# Reshaping a minibinder along the strands of NapD

The surface covered by this binder was a set of β-strands on NapD, the NapA signal peptide-binding chaperone, from Planctomycetia. Its middle was largely hydrophobic, with charged side chains at the margins. The structures and outcomes that follow all came from computation and are plausible predictions, untested by experiment.

Target sequence, possibly a single domain: MPISGLVVTFQSSVAEHADSIDQIADLPEVEVGESAGSKLAIVVDSATKRRDQEIWNAVYQLPGVIDLAVAMVAFDEDAETKP

Starting binder, 81 residues: DKSSKRELDFDYYYDKIEVDPKKGEYTFKLFYRDNGKERSLTVIINKLVKVGLIVSFRVGNYRLYVNLGPEPEFYVEKLKQ

Modelled complex:
């Protein structure tokens, strides 16, 4: 399954959205990257397309999130990683 | 070439393969060994974030760091076993 790099934009500085960021970091498929200003970069590595959509929706609906954009996609040419 | 510097004594190397001028996309390919098997990962960066933001994720026994800024770059770290 593809690995996605997403940029989360909050309505104000990321420092004001620690609760939402904690919820993002608690998702097992997500690794939280760097932040700057109102933007937070995350990586999502989901096992299924349905799970990937669930994560997208969950992040987008968090308090203070005003935008969620795909900036990076990474994929394995030989995708044998899913049992 | 300096842009192609790799640790050829390790089980990986990577290349910056193409930029799509119409979209400003960057494509990188990482070639690595996973449990004796050769594998490749293609990374496409297709949205230029005006400030640099680094993400990282695990690929086999490596952690890949990718800068999503206007001039994308990445680093590879071999993880402890």
């Amino acid at each position: 399954m593809p690995i996605s790099g997403l940029v989360v934009t909050f309505q104000s500085s990321v420092a004001e959205h620690a609760d939402s960021i904690d919820q993002i970091a608690d998702l097992p498929e997500v690794e939280v990257g760097e932040s700057a200003g109102s933007k937070l970069a995350i990586v999502v590595d989901s096992a299924t397309k349905r799970r990937d959509q669930e994560i997208w929706n969950a992040v987008y609906q968090l308090p203070g999130v005003i935008d969620l954009a795909v900036a990076m996609v990474a994929f394995d040419e030989d995708a044998e990683t899913k049992p | 070439d300096k842009s192609s510097k790799r640790e050829l004594d390790f089980d990986y190397y990577y290349d910056k393969i193409e930029v799509d001028p119409k979209k400003g996309e960057y494509t990188f390919k990482l070639f690595y060994r996973d449990n004796g098997k050769e594998r490749s990962l293609t990374v496409i960066i297709n949205k230029l974030v005006k400030v640099g933001l680094i993400v990282s994720f695990r690929v086999g026994n490596y952690r890949l760091y990718v800068n999503l800024g206007p001039e994308p770059e990445f680093y590879v770290e071999k993880l402890k076993q």

The binder's third strand paired with the target backbone from Ala71 to Glu77, and its fourth strand formed hydrogen bonds with target Glu34. Between these attachments, binder side chains covered the target's Ile3, Val7, Ala41, Val43, Met72 and Ala74. Every substitution below was made in the binder and compared with the best design so far.

## Step 1. Ser40Ala

Ser40, in the third strand, shared a backbone hydrogen bond with target Glu77. With alanine there, the design scored level with the start and was not kept. The bond survived, as expected of an interaction that did not involve the serine hydroxyl.

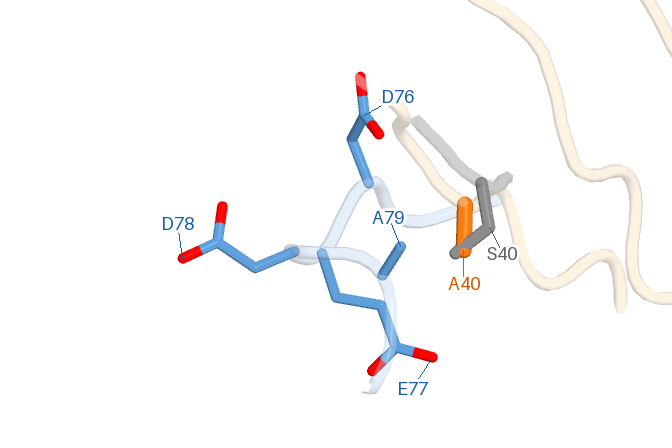
Ser40Ala near target Asp76 to Ala79, with the old side chain gray, the new one orange and target residues blue. Here and below, any dashes link polar atoms that lie close in one sampled model; a bond that most other predictions lack is treated as absent in the text.

## Step 2. Ser40Pro + Leu53Lys + Phe57Lys

Besides Ser40, this step altered the fourth strand, where Leu53 lay against the target's Glu34, Ser35, Lys39 and Ala41, and Phe57 covered its Ile3, Val43, Met72 and Ala74. The variant scored far below the start and could not be placed reliably on the target. Proline lacks the amide hydrogen used in strand pairing, and the lysines brought charge to hydrophobic sites, so any of the three could have been responsible.

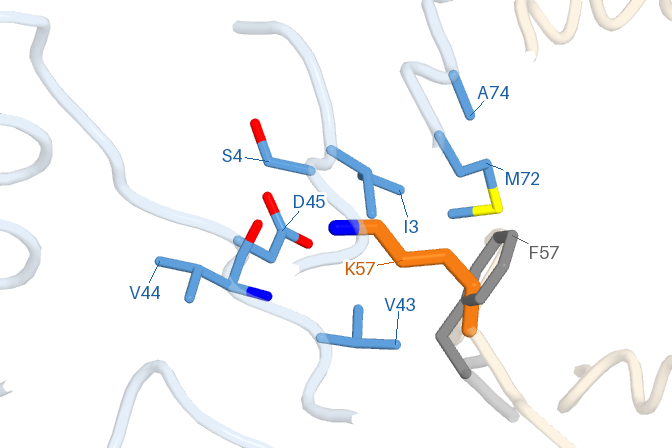
Phe57Lys, overlaid on the earlier pose, near target Ile3, Val43, Met72 and Ala74.

## Step 3. Leu41Ile + Ile54Met + Phe57Glu

Leu41 rested on target Ala74 and Phe75, Ile54 paired with target Glu34, and Phe57 occupied the hydrophobic patch. Together the substitutions scored far below the start. No dependable binding arrangement emerged. A carboxylate is costly to bury, which made Glu57 the likeliest cause, although it was not tested alone.

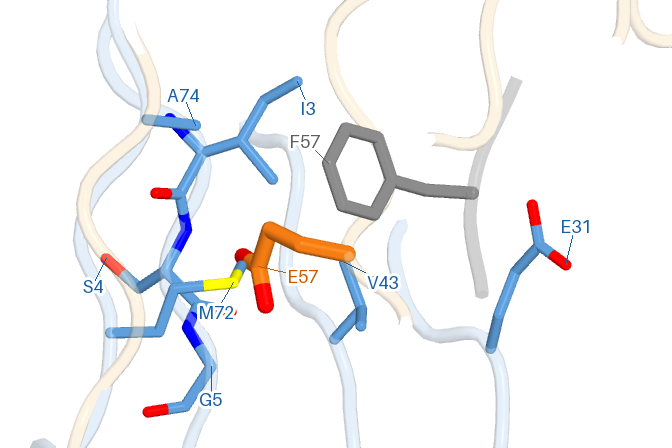
Phe57Glu, overlaid on the earlier pose, near target Ile3, Glu31, Val43 and Met72.

## Step 4. Ser40Ala + Ile54Thr + Glu71Lys

Ser40 and Ile54 bonded through their backbones to target Glu77 and Glu34, respectively, while binder Glu71 sat in a loop without lasting target contact. The result was about even with the start, which remained the best design so far. Threonine, β-branched like isoleucine and well suited to strands, preserved the contacts at position 54. Ala40 kept its bond, and binder Tyr32 gained one to target Asp76 with no evident benefit.

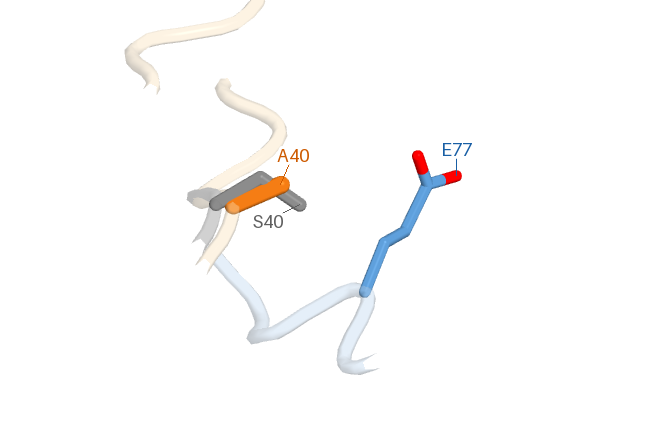
Ser40Ala beside target Glu77.

## Step 5. Glu73Lys

Binder Glu73, in the sixth strand, had no steady partner on the target. Reversing its charge left the standing unchanged. The lysine also made no lasting contact, probably lying too far from the target's acidic groups to matter.

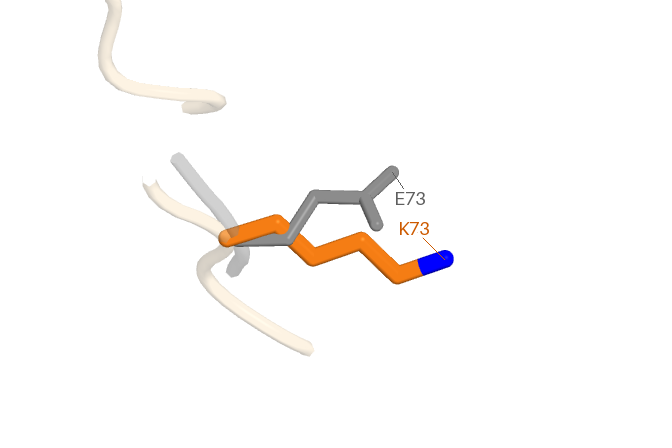
Glu73Lys, with no target residue near enough to show.

## Step 6. Tyr75Arg

Binder Tyr75 belonged to the same strand and was likewise clear of the target. This variant scored on a par with the start and was set aside. Arginine found no partner either, again suggesting that positive charge on this strand offered little.

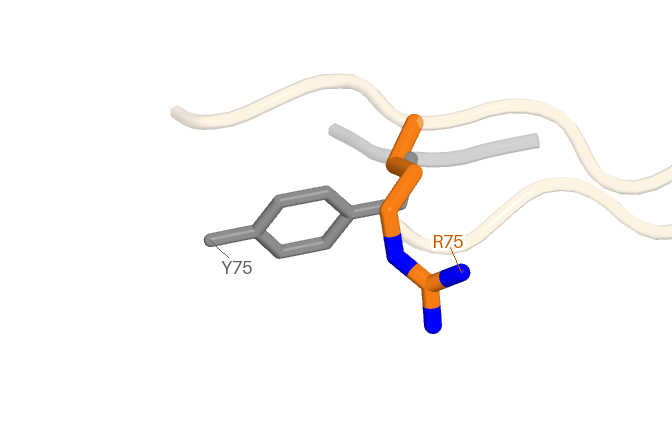
Tyr75Arg, with no target residue in close range.

## Step 7. Ile44Val + Leu53Asp + Val55Ile

Ile44 paired with target Val73 and leaned on target Phe75. Leu53 and Val55 both touched target Ala41, with Val55 also reaching target Val43. The combination fell far below the start.

Val44 kept the backbone bond but lost the phenylalanine contact. Asp53 and Ile55 only grazed the target, and binder Ile54 lost its hold on target Glu34. The fourth strand appeared to have lifted away, perhaps because aspartate was repelled by that glutamate. New contacts from binder Val49 to target Ala69 and Val70 did not compensate.

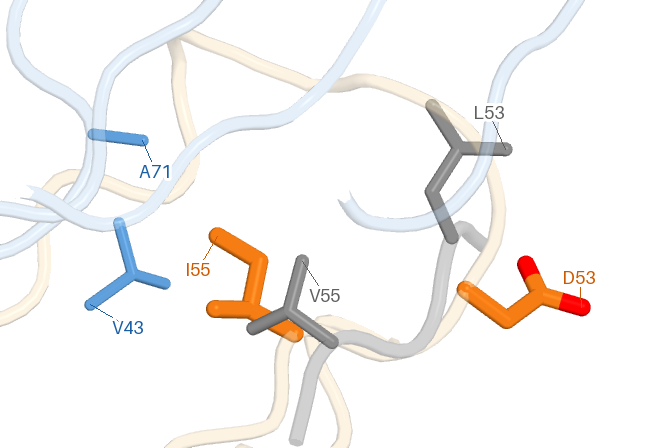
Leu53Asp and Val55Ile near target Val43 and Ala71, with the old binder overlaid on the new pose.

## Step 8. Ile45Val + Ile54Glu + Phe57His

Ile45 touched target Met72, Ile54 paired with target Glu34, and Phe57 covered the patch around target Ile3 and Val43. The variant scored about the same as the start and was not adopted.

Val45 still reached the methionine, and Glu54 kept its backbone bonds despite the like charge nearby. His57 gave up target Met72 and Ala74, but stayed on Ile3 and Val43 and formed hydrogen bonds with target Glu31 and Asp45. A ring able to reach the patch's polar rim may have recovered what it lost in packing.

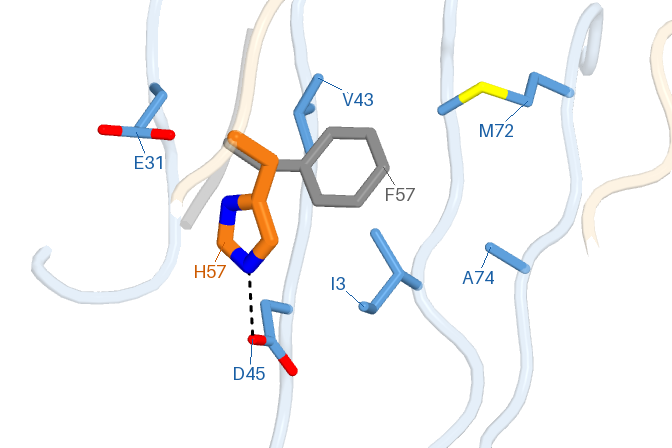
Phe57His among target Ile3, Glu31, Val43, Asp45, Met72 and Ala74.

## Step 9. Arg39Met + Leu41Pro + Leu53Arg

Binder Arg39 formed a salt bridge with target Asp76, Leu41 lay on target Ala74 and Phe75, and Leu53 sat between target Lys39 and Ala41. This design scored far below the start, and its position on the target became uncertain. Methionine could not form the salt bridge, proline probably distorted the pairing strand, and arginine may have fitted the leucine's site poorly.

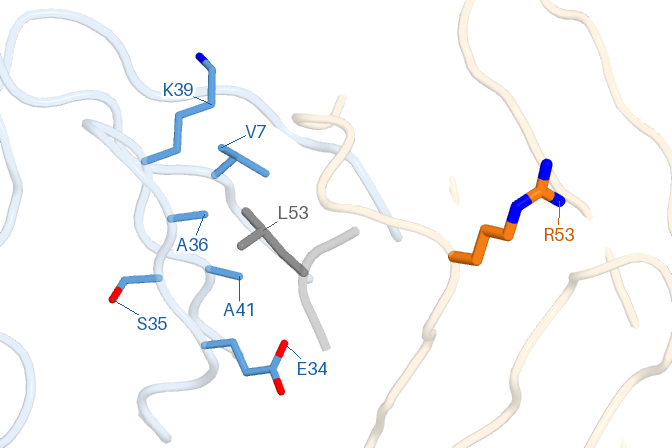
Leu53Arg, overlaid on the earlier pose, near target Glu34, Ser35, Lys39 and Ala41.

## Step 10. Glu7Ser + Ile45Leu + Leu53Ile

Binder Glu7 was a loop residue away from the interface, Ile45 touched target Met72, and Leu53 nestled beside target Glu34 and Ala41. The variant scored below the start.

Leu45 and Ile53 retained their predecessors' contacts, and Ile53 added target Ala36. However, the backbone pairing of binder Ile54 with target Glu34 was lost, as was the contact of binder Leu68 with target Met72. Branching closer to the backbone at position 53 may have displaced the strand.

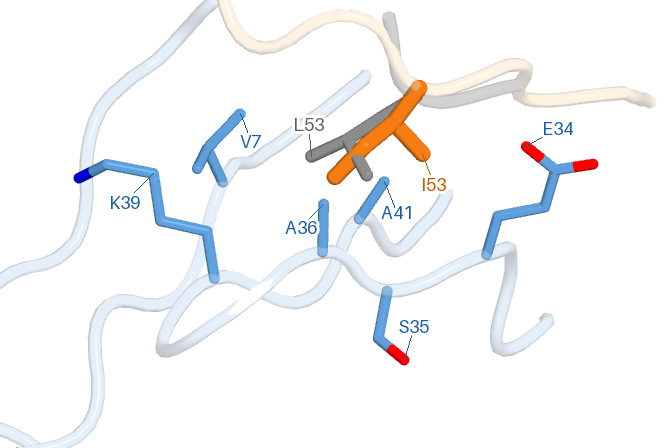
Leu53Ile among target Val7, Glu34, Ser35, Ala36, Lys39 and Ala41.

## Step 11. Leu30Phe + Ser40Ala + Ile54Thr

Leu30, in the second strand, made no regular target contact, whereas Ser40 and Ile54 paired with target Glu77 and Glu34. The trio scored above the start and became the best design so far, so all three substitutions were carried forward.

Ala40 now also packed against target Glu77, Thr54 kept the existing bonds, and Phe30 stayed off the target. Ala40 and Thr54 had brought no gain alongside Lys71 in step 4, which pointed to Phe30 without isolating it. It may have improved the binder's internal packing.

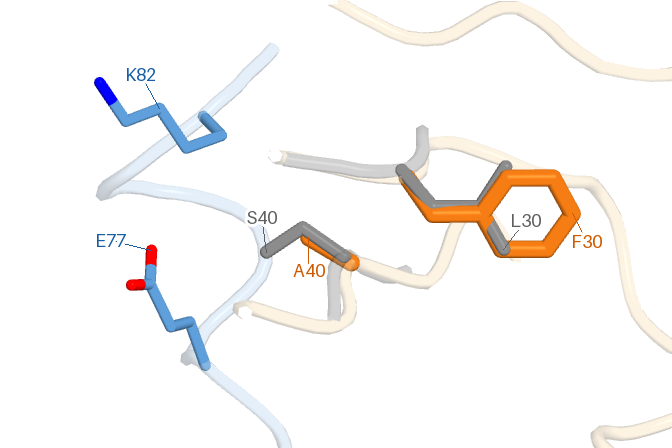
Ser40Ala and Leu30Phe, with target Glu77 and Lys82.

## Step 12. Ile45Val

In the updated design, Ile45 only brushed target Ala71 and Met72. Shortening it made no appreciable difference, and isoleucine stayed. Valine touched the same residues just as lightly, suggesting that the extra carbon contributed little, although binder Val51 lost contact with target Val7.

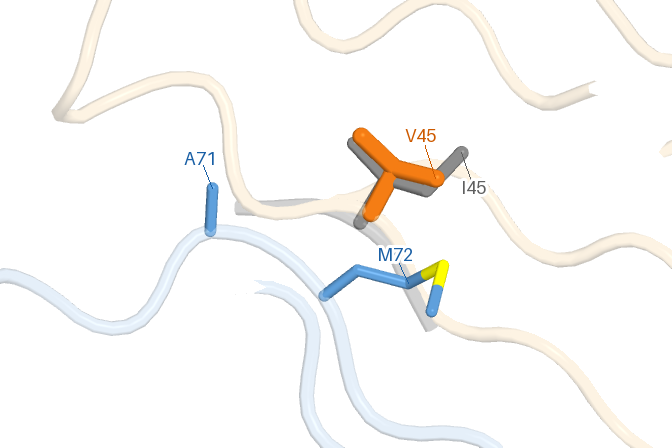
Ile45Val beside target Ala71 and Met72.

## Step 13. Leu53Tyr + Arg63Ala + Leu68Ile

Leu53 filled its site by target Ala41. In the fifth strand, Arg63 formed a salt bridge with target Glu31, and Leu68 lay on target Ala71 and Met72. The variant scored far below the best design so far.

Tyr53 reached more of the target, including hydrogen bonds to the backbone of Ala36 and Lys39, and Ile68 kept the leucine's contacts. Yet the salt bridge vanished, binder Thr54 lost its backbone pairing with target Glu34, and binder Val55 shifted from target Ala41 to Met72. The bulky ring may have made its contacts at its neighbors' expense.

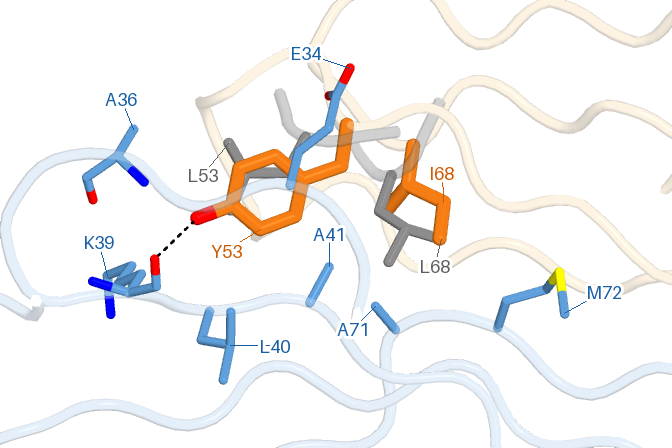
Leu53Tyr and Leu68Ile, with target Glu34, Ala36, Lys39, Ala41, Ala71 and Met72.

## Step 14. Phe10Glu

Binder Phe10 lay in a loop with no persistent target contact. The glutamate variant tied, roughly, with the best design so far and was dropped. Glu10 stayed clear of the target. Binder Leu68 slipped off target Met72, so that contact appeared dispensable.

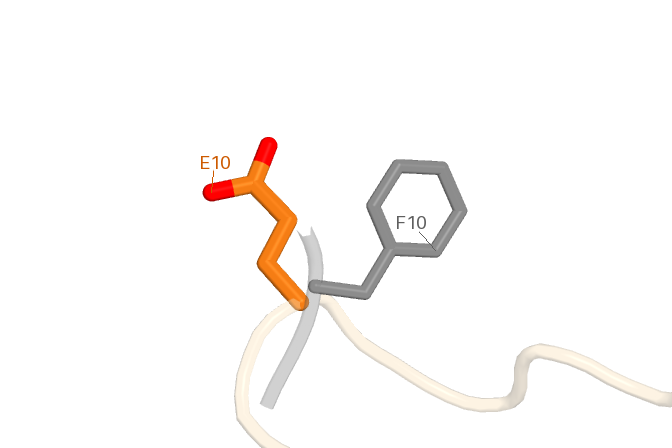
Phe10Glu, with no target residue close enough to appear.

## Step 15. Leu41Asp + Val49Phe + Arg63Gln

Leu41 packed along target Ala74, Phe75 and Asp76, the loop residue Val49 touched target Val7 and Ala71, and Arg63 paired with target Glu31. The design landed far below the best design so far, with no trustworthy placement on the target. Aspartate put a charge on a hydrophobic contact near another acid, phenylalanine may have crowded the valine's site, and glutamine removed a complementary charge. Their effects could not be separated.

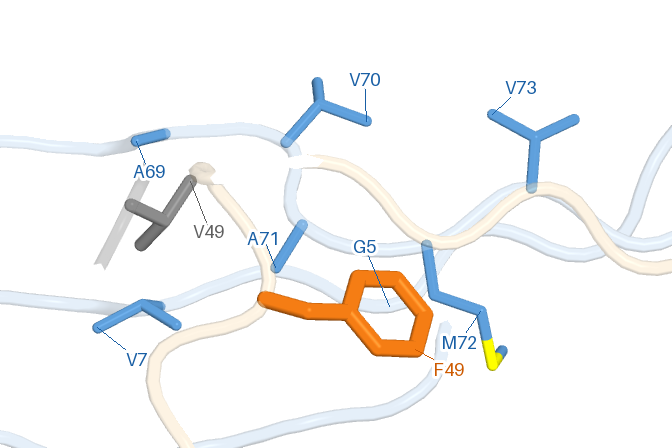
Val49Phe, overlaid on the earlier pose, near target Val7 and Ala69 to Val73.

## Step 16. Tyr14Glu + Asn46Asp + Lys47Leu

Of these binder residues, only Asn46 engaged the target, through packing and a backbone bond to Ala71. The variant scored level with the best design so far and was not retained. Aspartate, similar in shape, kept both interactions, while Glu14 and Leu47 made none. Binder Tyr32 gained a hydrogen bond to target Asp76, and binder Val49 lost target Val7.

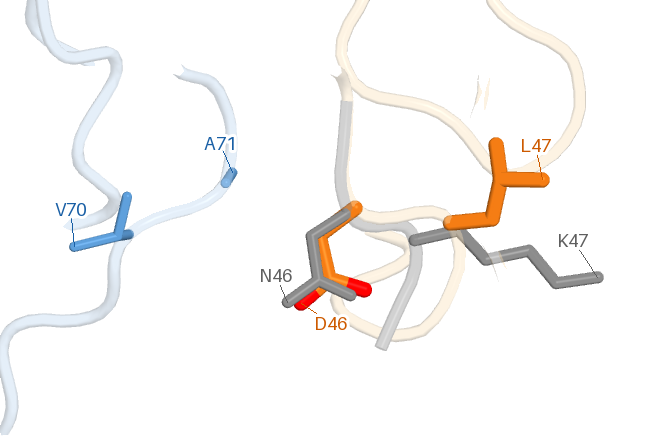
Asn46Asp and Lys47Leu near target Val70 and Ala71.

## Step 17. Phe31Leu + Leu41Tyr + Thr42Tyr

Binder Phe31 touched target Lys82, and Leu41 lay along target Ala74 to Asp76. Thr42 paired with target Phe75 and formed a hydrogen bond with target Glu77. These substitutions scored below the best design so far.

Tyr41 extended to target Ile3, but Tyr42 lost the bond to Glu77 while keeping the strand pairing. Leu31 no longer reached the target, and binder Leu68 left target Met72. The lost contacts may have outweighed the added aromatic surface.

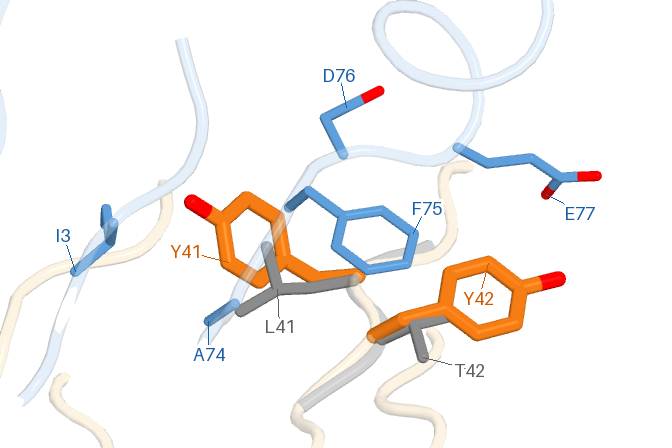
Leu41Tyr and Thr42Tyr against target Ile3 and Ala74 to Glu77.

## Step 18. Asn67Leu

Asn67 had no steady target contact, but sat in the fifth strand between binder Val66 and Leu68, both of which had contacted target Met72. With leucine, the design scored above the best design so far and replaced it. Leu67 did not engage the target either, so contacts did not explain the gain. Leucine favors β-structure more than asparagine does and may have steadied the strand.

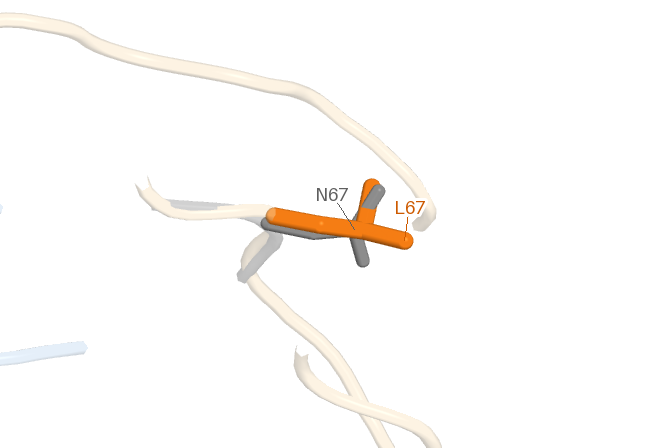
Asn67Leu, with no target residue near enough to draw.

## The final design

The best design overall carried Leu30Phe + Ser40Ala + Ile54Thr + Asn67Leu. It scored far above the start, and its interface was predicted with confidence.

Final binder: DKSSKRELDFDYYYDKIEVDPKKGEYTFKFFYRDNGKERALTVIINKLVKVGLTVSFRVGNYRLYVLLGPEPEFYVEKLKQ

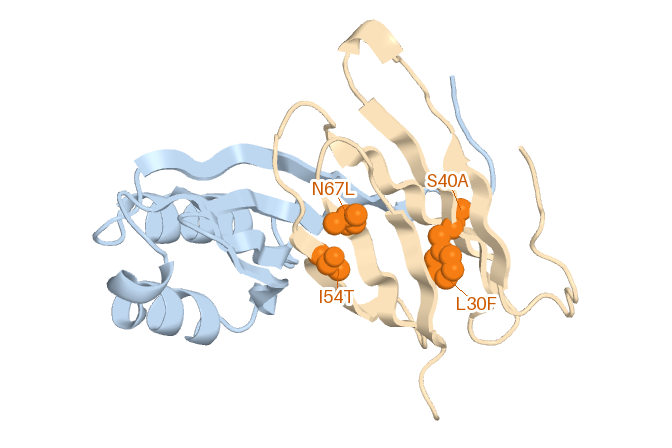
The final complex, with the target pale blue, the binder pale orange and side chains that differ from the start as orange spheres.

## What the predictions favored on NapD

The predictions favored backbone pairing on both sides of the site: binder residues 40, 42, 44 and 46 with target Glu77, Phe75, Val73 and Ala71, and binder residue 54 with target Glu34. Side chains at positions 40, 46 and 54 could vary while those bonds held.

Between the paired strands, the favored binder residues were hydrophobic and closely fitted: Leu41 and Val43 around target Ala74, Val49 and Val51 at target Val7, Leu53 and Val55 at target Ala41, and Phe57 over target Ile3, Val43 and Met72. Histidine was also tolerated at position 57. Every variant that replaced Leu41 or Leu53 scored lower, though each carried other substitutions too.

At the acidic rim, the final binder set Arg63 against target Glu31 and Lys29 against target Glu77, and both variants lacking Arg63 fared far worse. Behind the interface, the gains came with larger hydrophobic residues at binder positions 30 and 67, with only Leu67 tested alone.

The predictions argued against proline in the pairing strand, charged side chains at positions 41, 53 and 57, and any added contact that cost the backbone pairing with target Glu34.